# Designing a minibinder against an ACR family protein

The target is an ACR family protein from Gammaproteobacteria.

Target sequence: MPRLLRRLAVLTALLLGSGLAAASDHWVELAGERFQVEIAATEAQRARGLMYRERLEPGHGMLFIHDWFGPQAYWMKNTRIPLDILYFDEQRRLVSQHRDVPPCRTRDCPVYPSGAPARYVLELNAGEAARLGVAEGAELRFGPGIPAAAE

Starting binder sequence: MSLSPYLKRLSEAAKNPDGKEEFIATAKEFYQLLKENATDESIENLRSMIDEFLKQSPFGLTAEEVMKKIQ

Computed backbone of the complex, before any changes:
């Protein structure tokens, strides 16, 4: 006796996972230590940076990717936590740094220039650059999935 | 937080033979932002940055002339 069970194929393959995971788990390596990073690759993302953050988790940071190679400048306006600001060239070599940069919630915020052309900027919790002992020429290595710098 | 948009516009204007007026206008916008929101030292850093861009430009302007026009 044949039992007719037509299994209805579930046709609702949701468009899951395609944009899901890779964007949230980026890391960089500096002085042999990995940091989980948020990516700031658009003008709006770079302008906001870490503004209004009450904390940055240990071992976390923000990687800023500029769409041009040249002088860069950052400030701490509306930034509530102290940071290290590290500038890297197109070969991802450290060209300058500002350590222990204080928060700024006043009208008069200092500007922290790169002093040399930069393509990438890494912001870490204040004290990380000193703990790692990073000096000019230190290599920043990218984990998988970090967006290419736009031209 | 990045100030790159101003620096990029200054760089592009400086490299454009017809970019003199845009360079001055951009420098003025950047100066006004810094005057309202930055230290006096940061304004001196603007002069130095303008000087560096002008060295790459065909304009025949000095940083002092630009600073005078934008202040």
């Amino acid at each position: 006796m044949p039992r007719l069970l037509r299994r209805l194929a579930v046709l609702t393959a949701l468009l899951l996972g395609s944009g899901l995971a890779a964007a949230s788990d980026h890391w960089v390596e500096l002085a042999g230590e990995r940091f989980q990073v948020e990516i700031a690759a658009t003008e709006a993302q770079r302008a906001r940076g870490l503004m209004y953050r009450e904390r940055l988790e240990p071992g976390h940071g923000m990687l800023f990717i500029h769409d041009w190679f040249g002088p860069q400048a950052y400030w701490m306006k509306n930034t509530r936590i102290p940071l290290d600001i590290l500038y890297f060239d197109e070969q991802r070599r450290l060209v300058s740094q500002h350590r222990d940069v204080p928060p700024c919630r006043t009208r008069d915020c200092p500007v922290y220039p790169s002093g040399a052309p930069a393509r990438y900027v890494l912001e870490l919790n204040a004290g990380e650059a000193a703990r790692l002992g990073v000096a000019e020429g230190a290599e920043l290595r990218f984990g998988p999935g970090i967006p290419a710098a736009a031209e | 937080m990045s100030l790159s948009p101003y620096l990029k516009r200054l760089s592009e204007a400086a490299k454009n033979p017809d970019g003199k007026e845009e360079f001055i206008a951009t420098a003025k916008e950047f100066y006004q932002l810094l005057k309202e929101n930055a230290t006096d030292e940061s304004i001196e850093n603007l002069r130095s940055m303008i000087d560096e861009f002008l060295k790459q430009s065909p304009f025949g302007l000095t940083a002092e002339e630009v600073m005078k026009k934008i202040q």

All structures and outcomes here are computed predictions, and none comes from a laboratory measurement.

## The binder's N-terminus and the turn into helix 3

What do the substitutions P5F and A38G do to the starting binder?

Prediction: The pair is beneficial, and this variant becomes the template, the design on which further substitutions are made. In helix 1, binder F5 rests against target E43, as the proline did. Loop residue G38 only grazes the target, but nearby binder S42 gains a hydrogen bond to the backbone of target C109. Glycine may let the loop settle closer, though neither substitution can be credited alone.

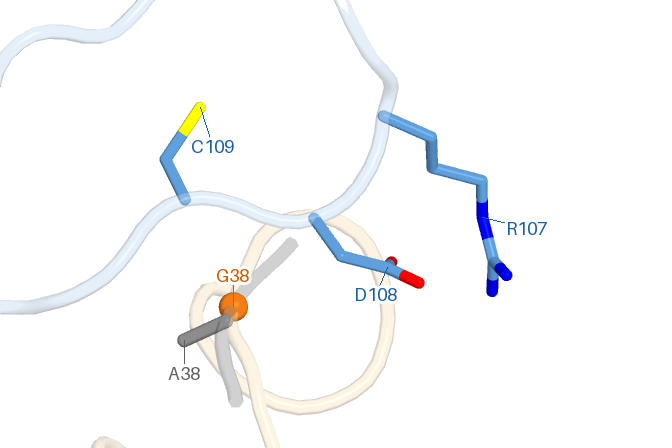
A38G beside target R107, D108 and C109, with the old side chain in gray, the new one in orange and target residues in blue. Each close-up shows one of several predicted models, with close polar atoms joined by dashes; the description keeps to bonds found in a majority of the models.

How does the template respond to S2L in the N-terminal loop and K8W in helix 1?

Prediction: The variant falls far behind and is dropped. In the template, binder S2 lies against target R46 and Y74 and shares a backbone hydrogen bond with R46, while binder K8 forms a salt bridge with target D67. With both polar side chains replaced by hydrophobic ones, the binder cannot be placed reliably, so there are no new contacts to interpret.

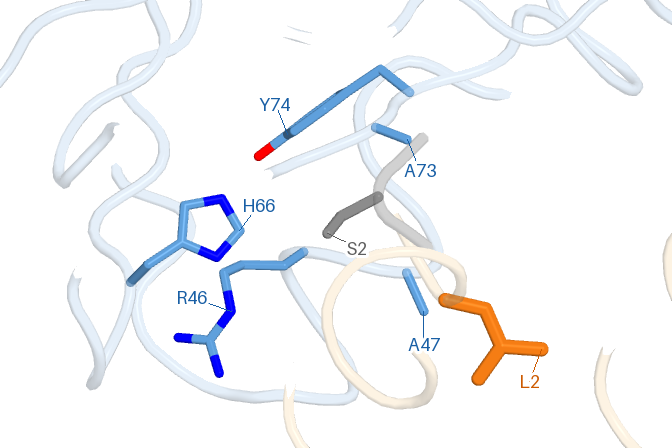
S2L, with the variant laid onto the template's pose, near target R46, A47 and Y74.

What follows from M1Y at the binder's tip and S4T at the start of helix 1?

Prediction: This is a much poorer predicted binder, so the template stands. Binder Y1 keeps the backbone hydrogen bond with target W75 but loses methionine's contact with target M51. Binder T4 still hydrogen bonds to target Q72, while only touching H66 and W68, to which serine also bonded. A rigid ring or an added branch may fit these spaces badly.

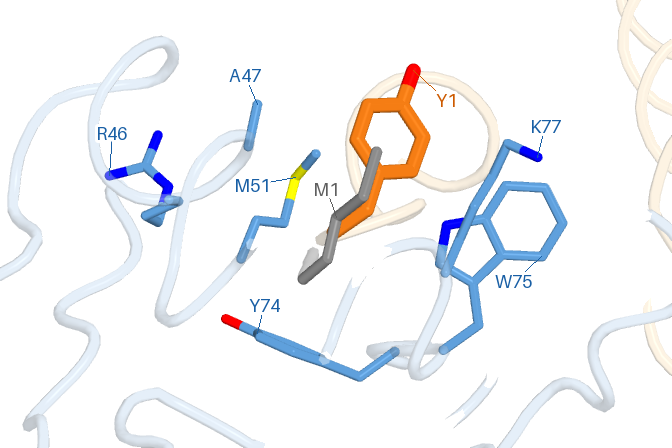
M1Y among target A47, M51 and W75.

What happens when S42A removes a hydroxyl from the binder's helix 3?

Prediction: The substitution is beneficial and joins the template. Binder S42 hydrogen bonded to the backbone of target C109 and V111, whereas alanine simply sits against V111. Meanwhile, binder T39 gains a backbone hydrogen bond with target C109. A plausible reading is that a small nonpolar side chain suits the valine and frees C109 to pair with the binder's loop.

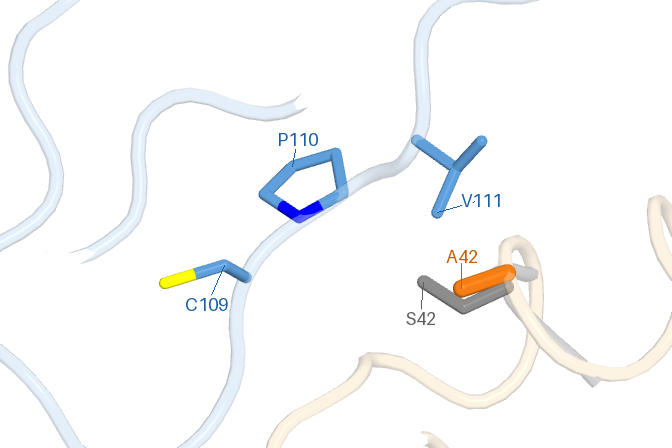
S42A next to target C109, P110 and V111.

How does the binder fare with L3W and K8V?

Prediction: The combination is strongly deleterious and is set aside. Binder L3 normally nestles among target A73, W75 and V111, with a backbone hydrogen bond to A73. Tryptophan may be too large there, and valine at position 8 cannot form the salt bridge with target D67. Both explanations are tentative, because the variant has no dependable modelled position.

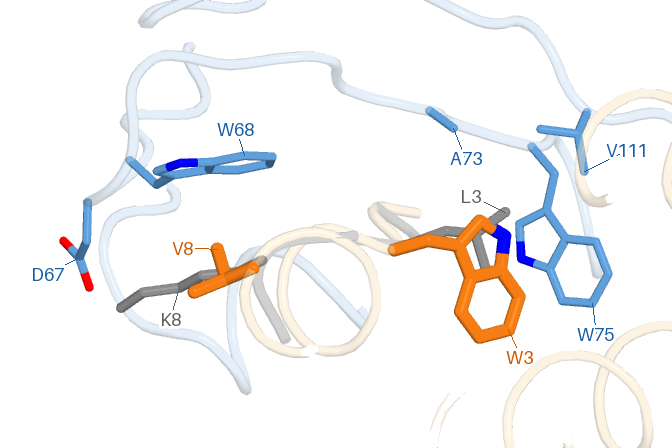
L3W and K8V with target D67, W68, A73, W75 and V111.

What does S2W do by itself?

Prediction: It leaves the variant far behind the template. Binder W2 gives up serine's contacts with target R46 and Y74 and merely brushes W75. Its neighbor M1 also loses its hold on target M51 and W75, including the backbone hydrogen bond. New contacts, such as binder L3 with target Y74, do not compensate. Bulk at position 2 appears to dislodge the tip of the chain.

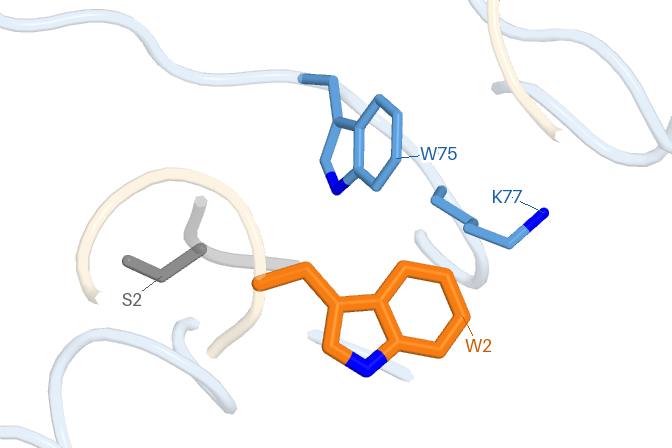
S2W near target W75 and K77, with the old binder laid onto the new pose.

## The end of helix 2 and its surroundings

Where do E36Q and N37L, at the end of helix 2, leave the design?

Prediction: It is a poorer predicted binder, and neither substitution is kept. Binder Q36 preserves the backbone hydrogen bond to target R107. L37 still lies against target W75 and K77, but cannot make asparagine's side-chain hydrogen bond to K77, although its backbone gains one with D108. Farther away, binder F5 leaves target E43. Either loss could contribute.

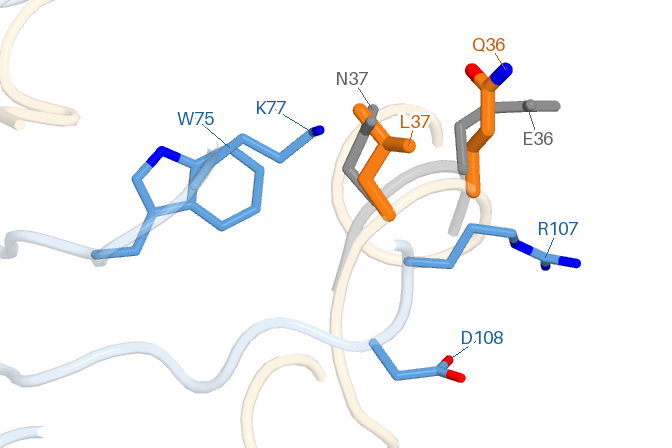
N37L and E36Q beside target W75, K77, R107 and D108.

Does exchanging one positive side chain for another in K35R matter?

Prediction: The exchange is neutral, and the template keeps lysine. Binder K35, in helix 2, only skims target R107, and arginine finds no consistent partner. This position seems to contribute little to the interface.

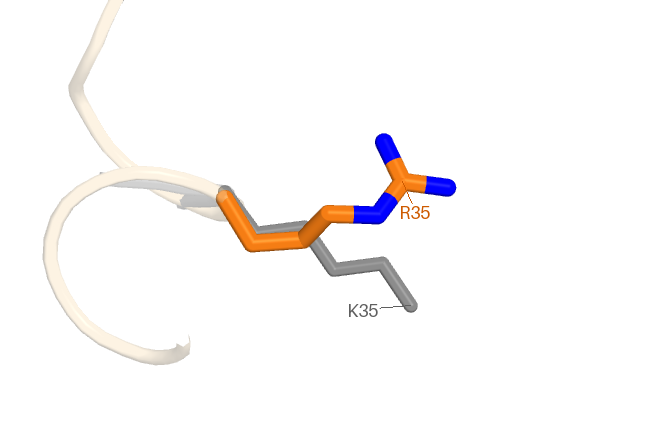
K35R, with no target residue close enough to be drawn.

What comes of changing both loops with S2T and T39Y?

Prediction: The variant comes out behind and is discarded. Binder T2 loses serine's contacts with target R46 and Y74. Y39 leaves target D108, C109 and P110 for W75 and R107, giving up the backbone hydrogen bond with C109. The whole binder shifts, forming some hydrogen bonds and breaking others, which suggests that one or both original residues help hold it in register.

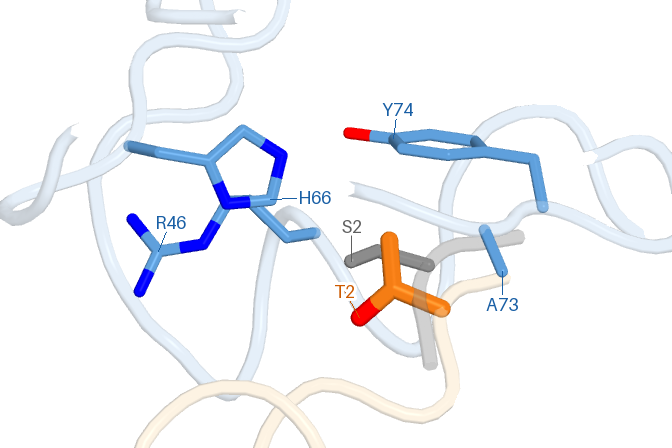
S2T near target R46, H66, A73 and Y74.

How do K8Q and A42L compare with the template?

Prediction: Together they are strongly deleterious. Binder Q8 stays against target W68 but, being uncharged, loses the salt bridge with D67. L42 touches target V111 just as alanine did, so its extra size brings no new partner, and hydrogen bonds rearrange around binder S4, E36 and G38. Lost charge, crowding or both could be responsible.

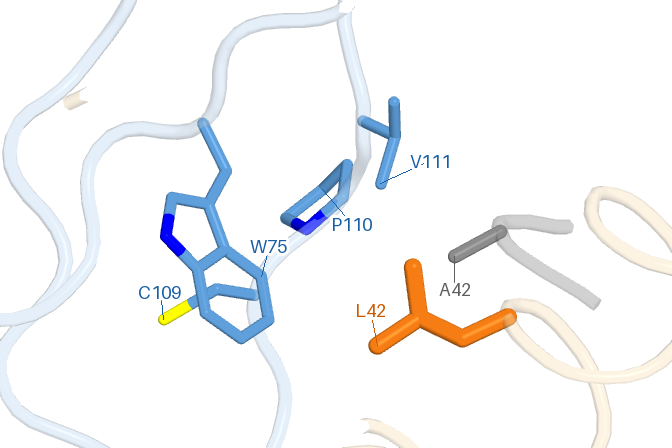
A42L with target W75, C109, P110 and V111.

What if N37M and F53M put methionine into helices 2 and 3?

Prediction: The result is about level with the template, which stays unchanged. Binder M37 retains contact with target W75 and K77 and the backbone hydrogen bond with C109, while M53 takes over the contact with target P71. The side-chain hydrogen bond to K77 disappears at no evident cost, so its loss alone probably does not explain the earlier N37L variant.

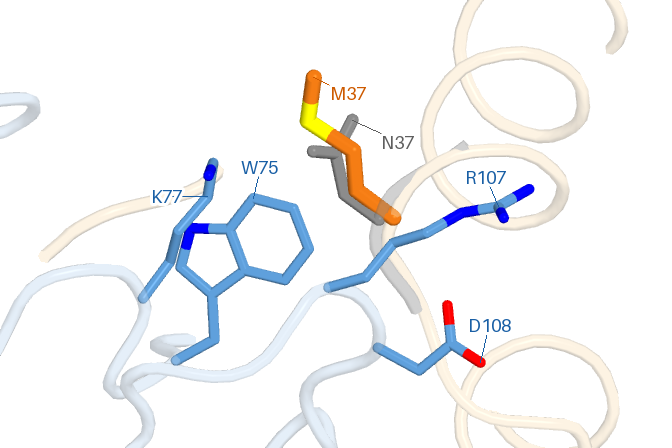
N37M beside target W75, K77, R107 and D108.

## Helix 1 and the tip of the chain

What is the effect of K8F alone?

Prediction: It is deleterious, and lysine stays. Binder F8 maintains contact with target W68 but offers no charge to D67. Binder S4 also trades its hydrogen bonds with target H66 and W68 for one to the backbone of A73. The simplest inference is that an aromatic contact with W68 cannot replace the salt bridge.

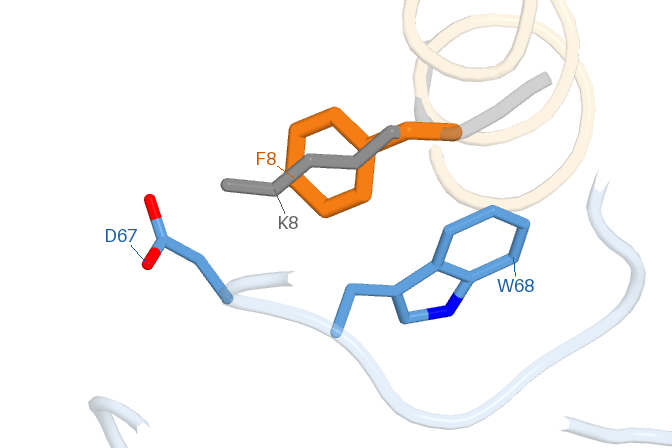
K8F next to target D67 and W68.

How does a variant carrying M1W and S11V perform?

Prediction: It is a poorer predicted binder and is not carried forward. Binder W1 keeps methionine's partners and adds target K77, including a hydrogen bond to its backbone. In helix 1, V11 meets target W68 as serine did. These contacts do not explain the decline, and they show that added interactions need not improve a design.

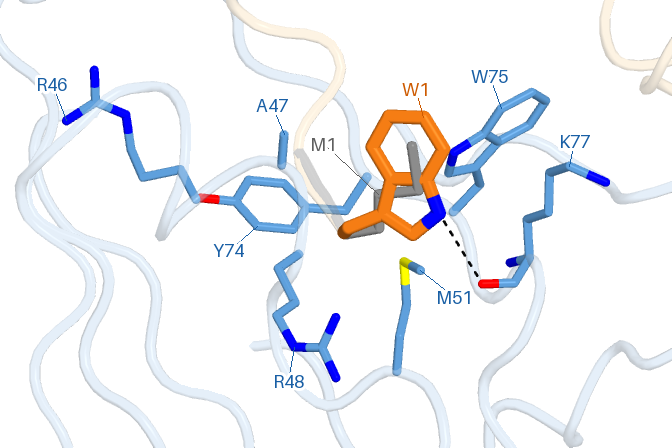
M1W among target A47, M51, W75 and K77.

What happens with glutamine at the tip and in helix 3, through M1Q and N45Q?

Prediction: This variant comes out ahead and becomes the template. Binder Q1 keeps the backbone hydrogen bond with target W75 but now lies along R48, G49, L50 and M51, hydrogen bonding to T79, E123 and the backbone of L50. Its flexible amide can both donate and accept hydrogen bonds, which may suit this polar site.

Binder Q45 preserves the hydrogen bond to the backbone of target V111 and leans on that residue instead of P113. Elsewhere, binder L7 reaches target P71, and binder S4 switches from target H66 and W68 to the backbone of A73. The change at position 1 is the more striking, but its contribution is not isolated.

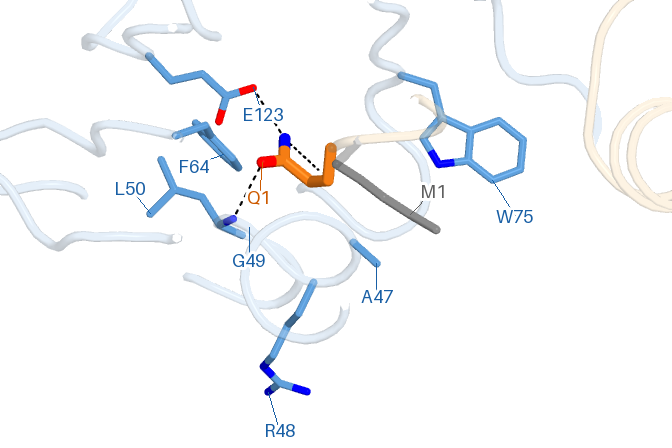
M1Q with target R48, G49, L50, W75 and E123.

How does this template take S2M together with K8R?

Prediction: The pair is deleterious and is left out. Binder R8 conserves the salt bridge with target D67 and the contact with W68. M2, however, has no lasting partner, and neighboring Q1 loses target R48, G49 and its hydrogen bond to L50. The resemblance to S2W points toward position 2 as the likelier cause.

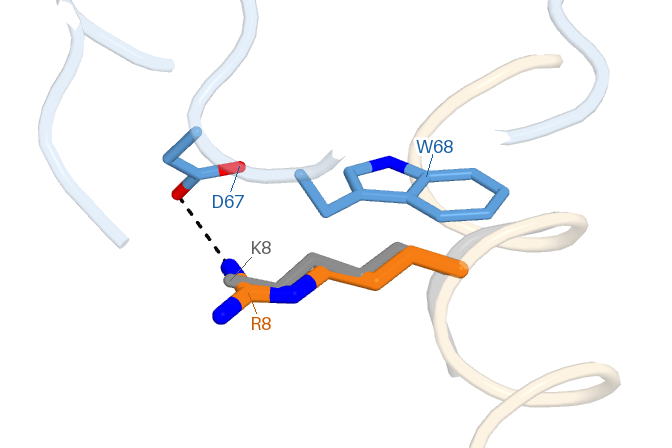
K8R beside target D67 and W68.

What results from S4A in helix 1 and L33K in helix 2?

Prediction: The variant trails the template. Binder A4 lacks the hydroxyl that bonded to target Q72 and the backbone of A73. Binder Q1 also loses target L50, and binder L7 loses target P71. K33 still touches target W75, but brings a charge to what was a hydrophobic contact. Either substitution might account for the result.

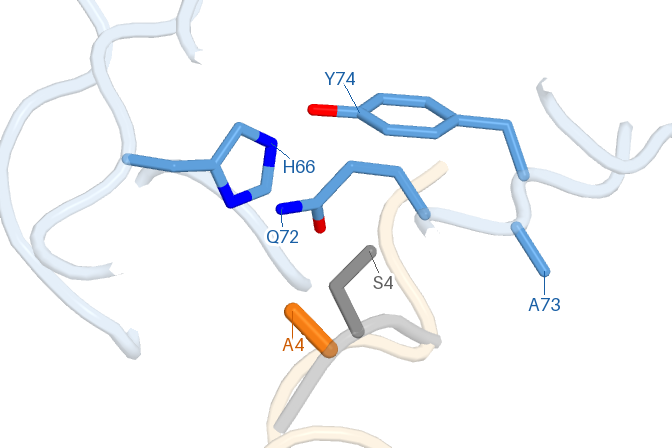
S4A near target H66, Q72, A73 and Y74.

And if S4G removes that side chain altogether?

Prediction: The effect is neutral, and the template retains serine. Binder G4 makes only glancing contacts and L7 parts from target P71, but the backbone of binder F5 gains a hydrogen bond to target E43. Serine's hydrogen bonds therefore look replaceable. Glycine may allow an adjustment that alanine does not, or L33K may have caused the previous setback.

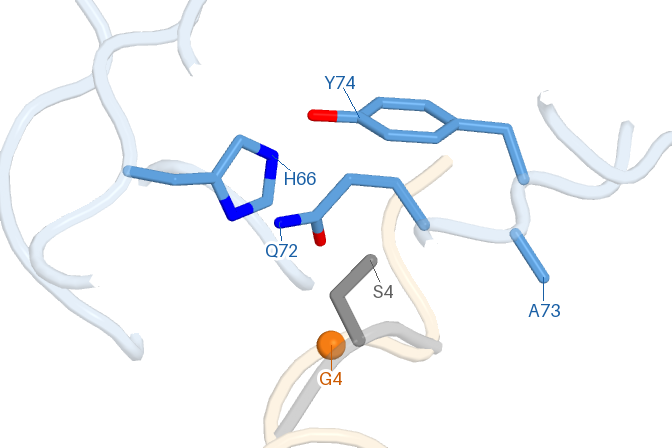
S4G near target H66, Q72, A73 and Y74.

What do Q1H and A42L do in combination?

Prediction: They give a much poorer predicted binder and are rejected. Binder H1 hydrogen bonds to target A47, W75 and K77, but lacks glutamine's bonds to L50, T79 and E123. L42 spreads onto target C109 and P110, while binder T39 loses those same residues and its backbone hydrogen bond. Leucine seems to displace the loop here, although it is never tested alone.

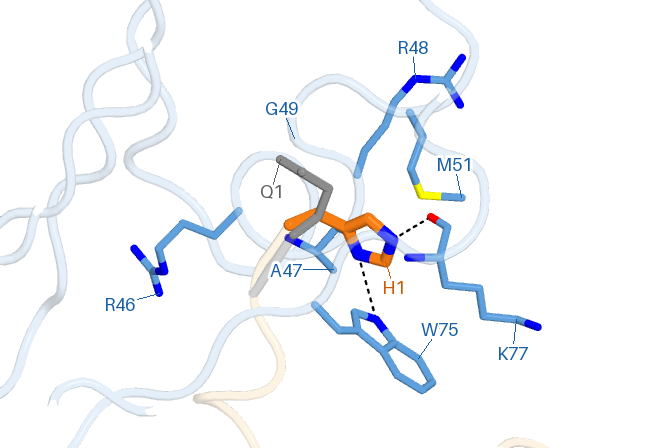
Q1H among target A47, R48, M51, W75 and K77.

How do the aromatic substitutions S4F and F53Y turn out?

Prediction: The variant lands far behind, leaving the template in place. Binder F4 presses against target R46, H66, D67, W68 and Q72 without serine's hydrogen bonds, and binder Q1 slips away from target R48, G49 and its bond to L50. Y53 makes only faint contact with target P71. A ring at position 4 may pry the tip out of place, though the tyrosine could share the blame.

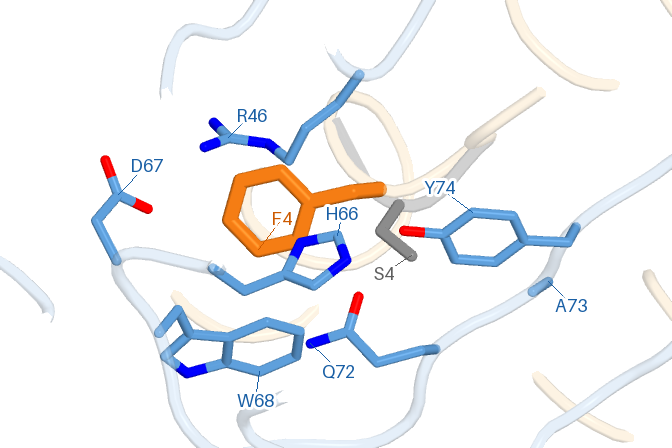
S4F with target R46, H66, D67, W68 and Q72.

## The interface as a whole

The best design carries M1Q, P5F, A38G, S42A and N45Q. It comes out far ahead of the starting binder in the prediction, and its interface is modelled with confidence.

Final binder sequence: QSLSFYLKRLSEAAKNPDGKEEFIATAKEFYQLLKENGTDEAIEQLRSMIDEFLKQSPFGLTAEEVMKKIQ

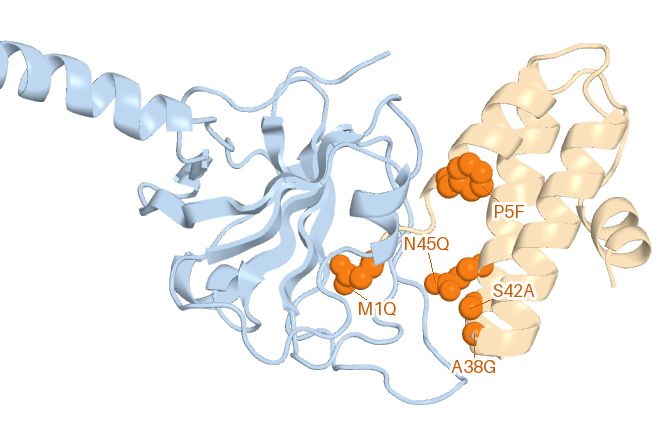
The final complex, with the target in pale blue, the binder in pale orange and the side chains that differ from the start as orange spheres.

The predictions favor a binder whose residues 1, 2 and 3 pair their backbones with target W75, R46 and A73, respectively. The preferred side chains are glutamine at position 1, reaching target T79 and E123, a small serine at 2 and a hydrophobic leucine at 3. In helix 1, they favor serine or glycine at 4 and lysine at 8 opposite target D67, with binder L7 and S11 resting on target W68.

Farther along, the favored design covers target W75 with binder L33, L34 and N37, although methionine appears tolerable at 37. Binder G38 and T39 follow target R107 through P110, a small alanine at 42 and Q45 meet target V111, and a nonpolar residue at 53 touches target P71.

The predictions argue most directly against bulk at binder position 2 and loss of the positive charge at 8. Aromatic rings at 1, 3 or 4, tyrosine at 39 and leucine at 42 also look best avoided, though that evidence comes from paired substitutions. Overall, they favor side chains that leave the binder's backbone free to lie closely along the target's.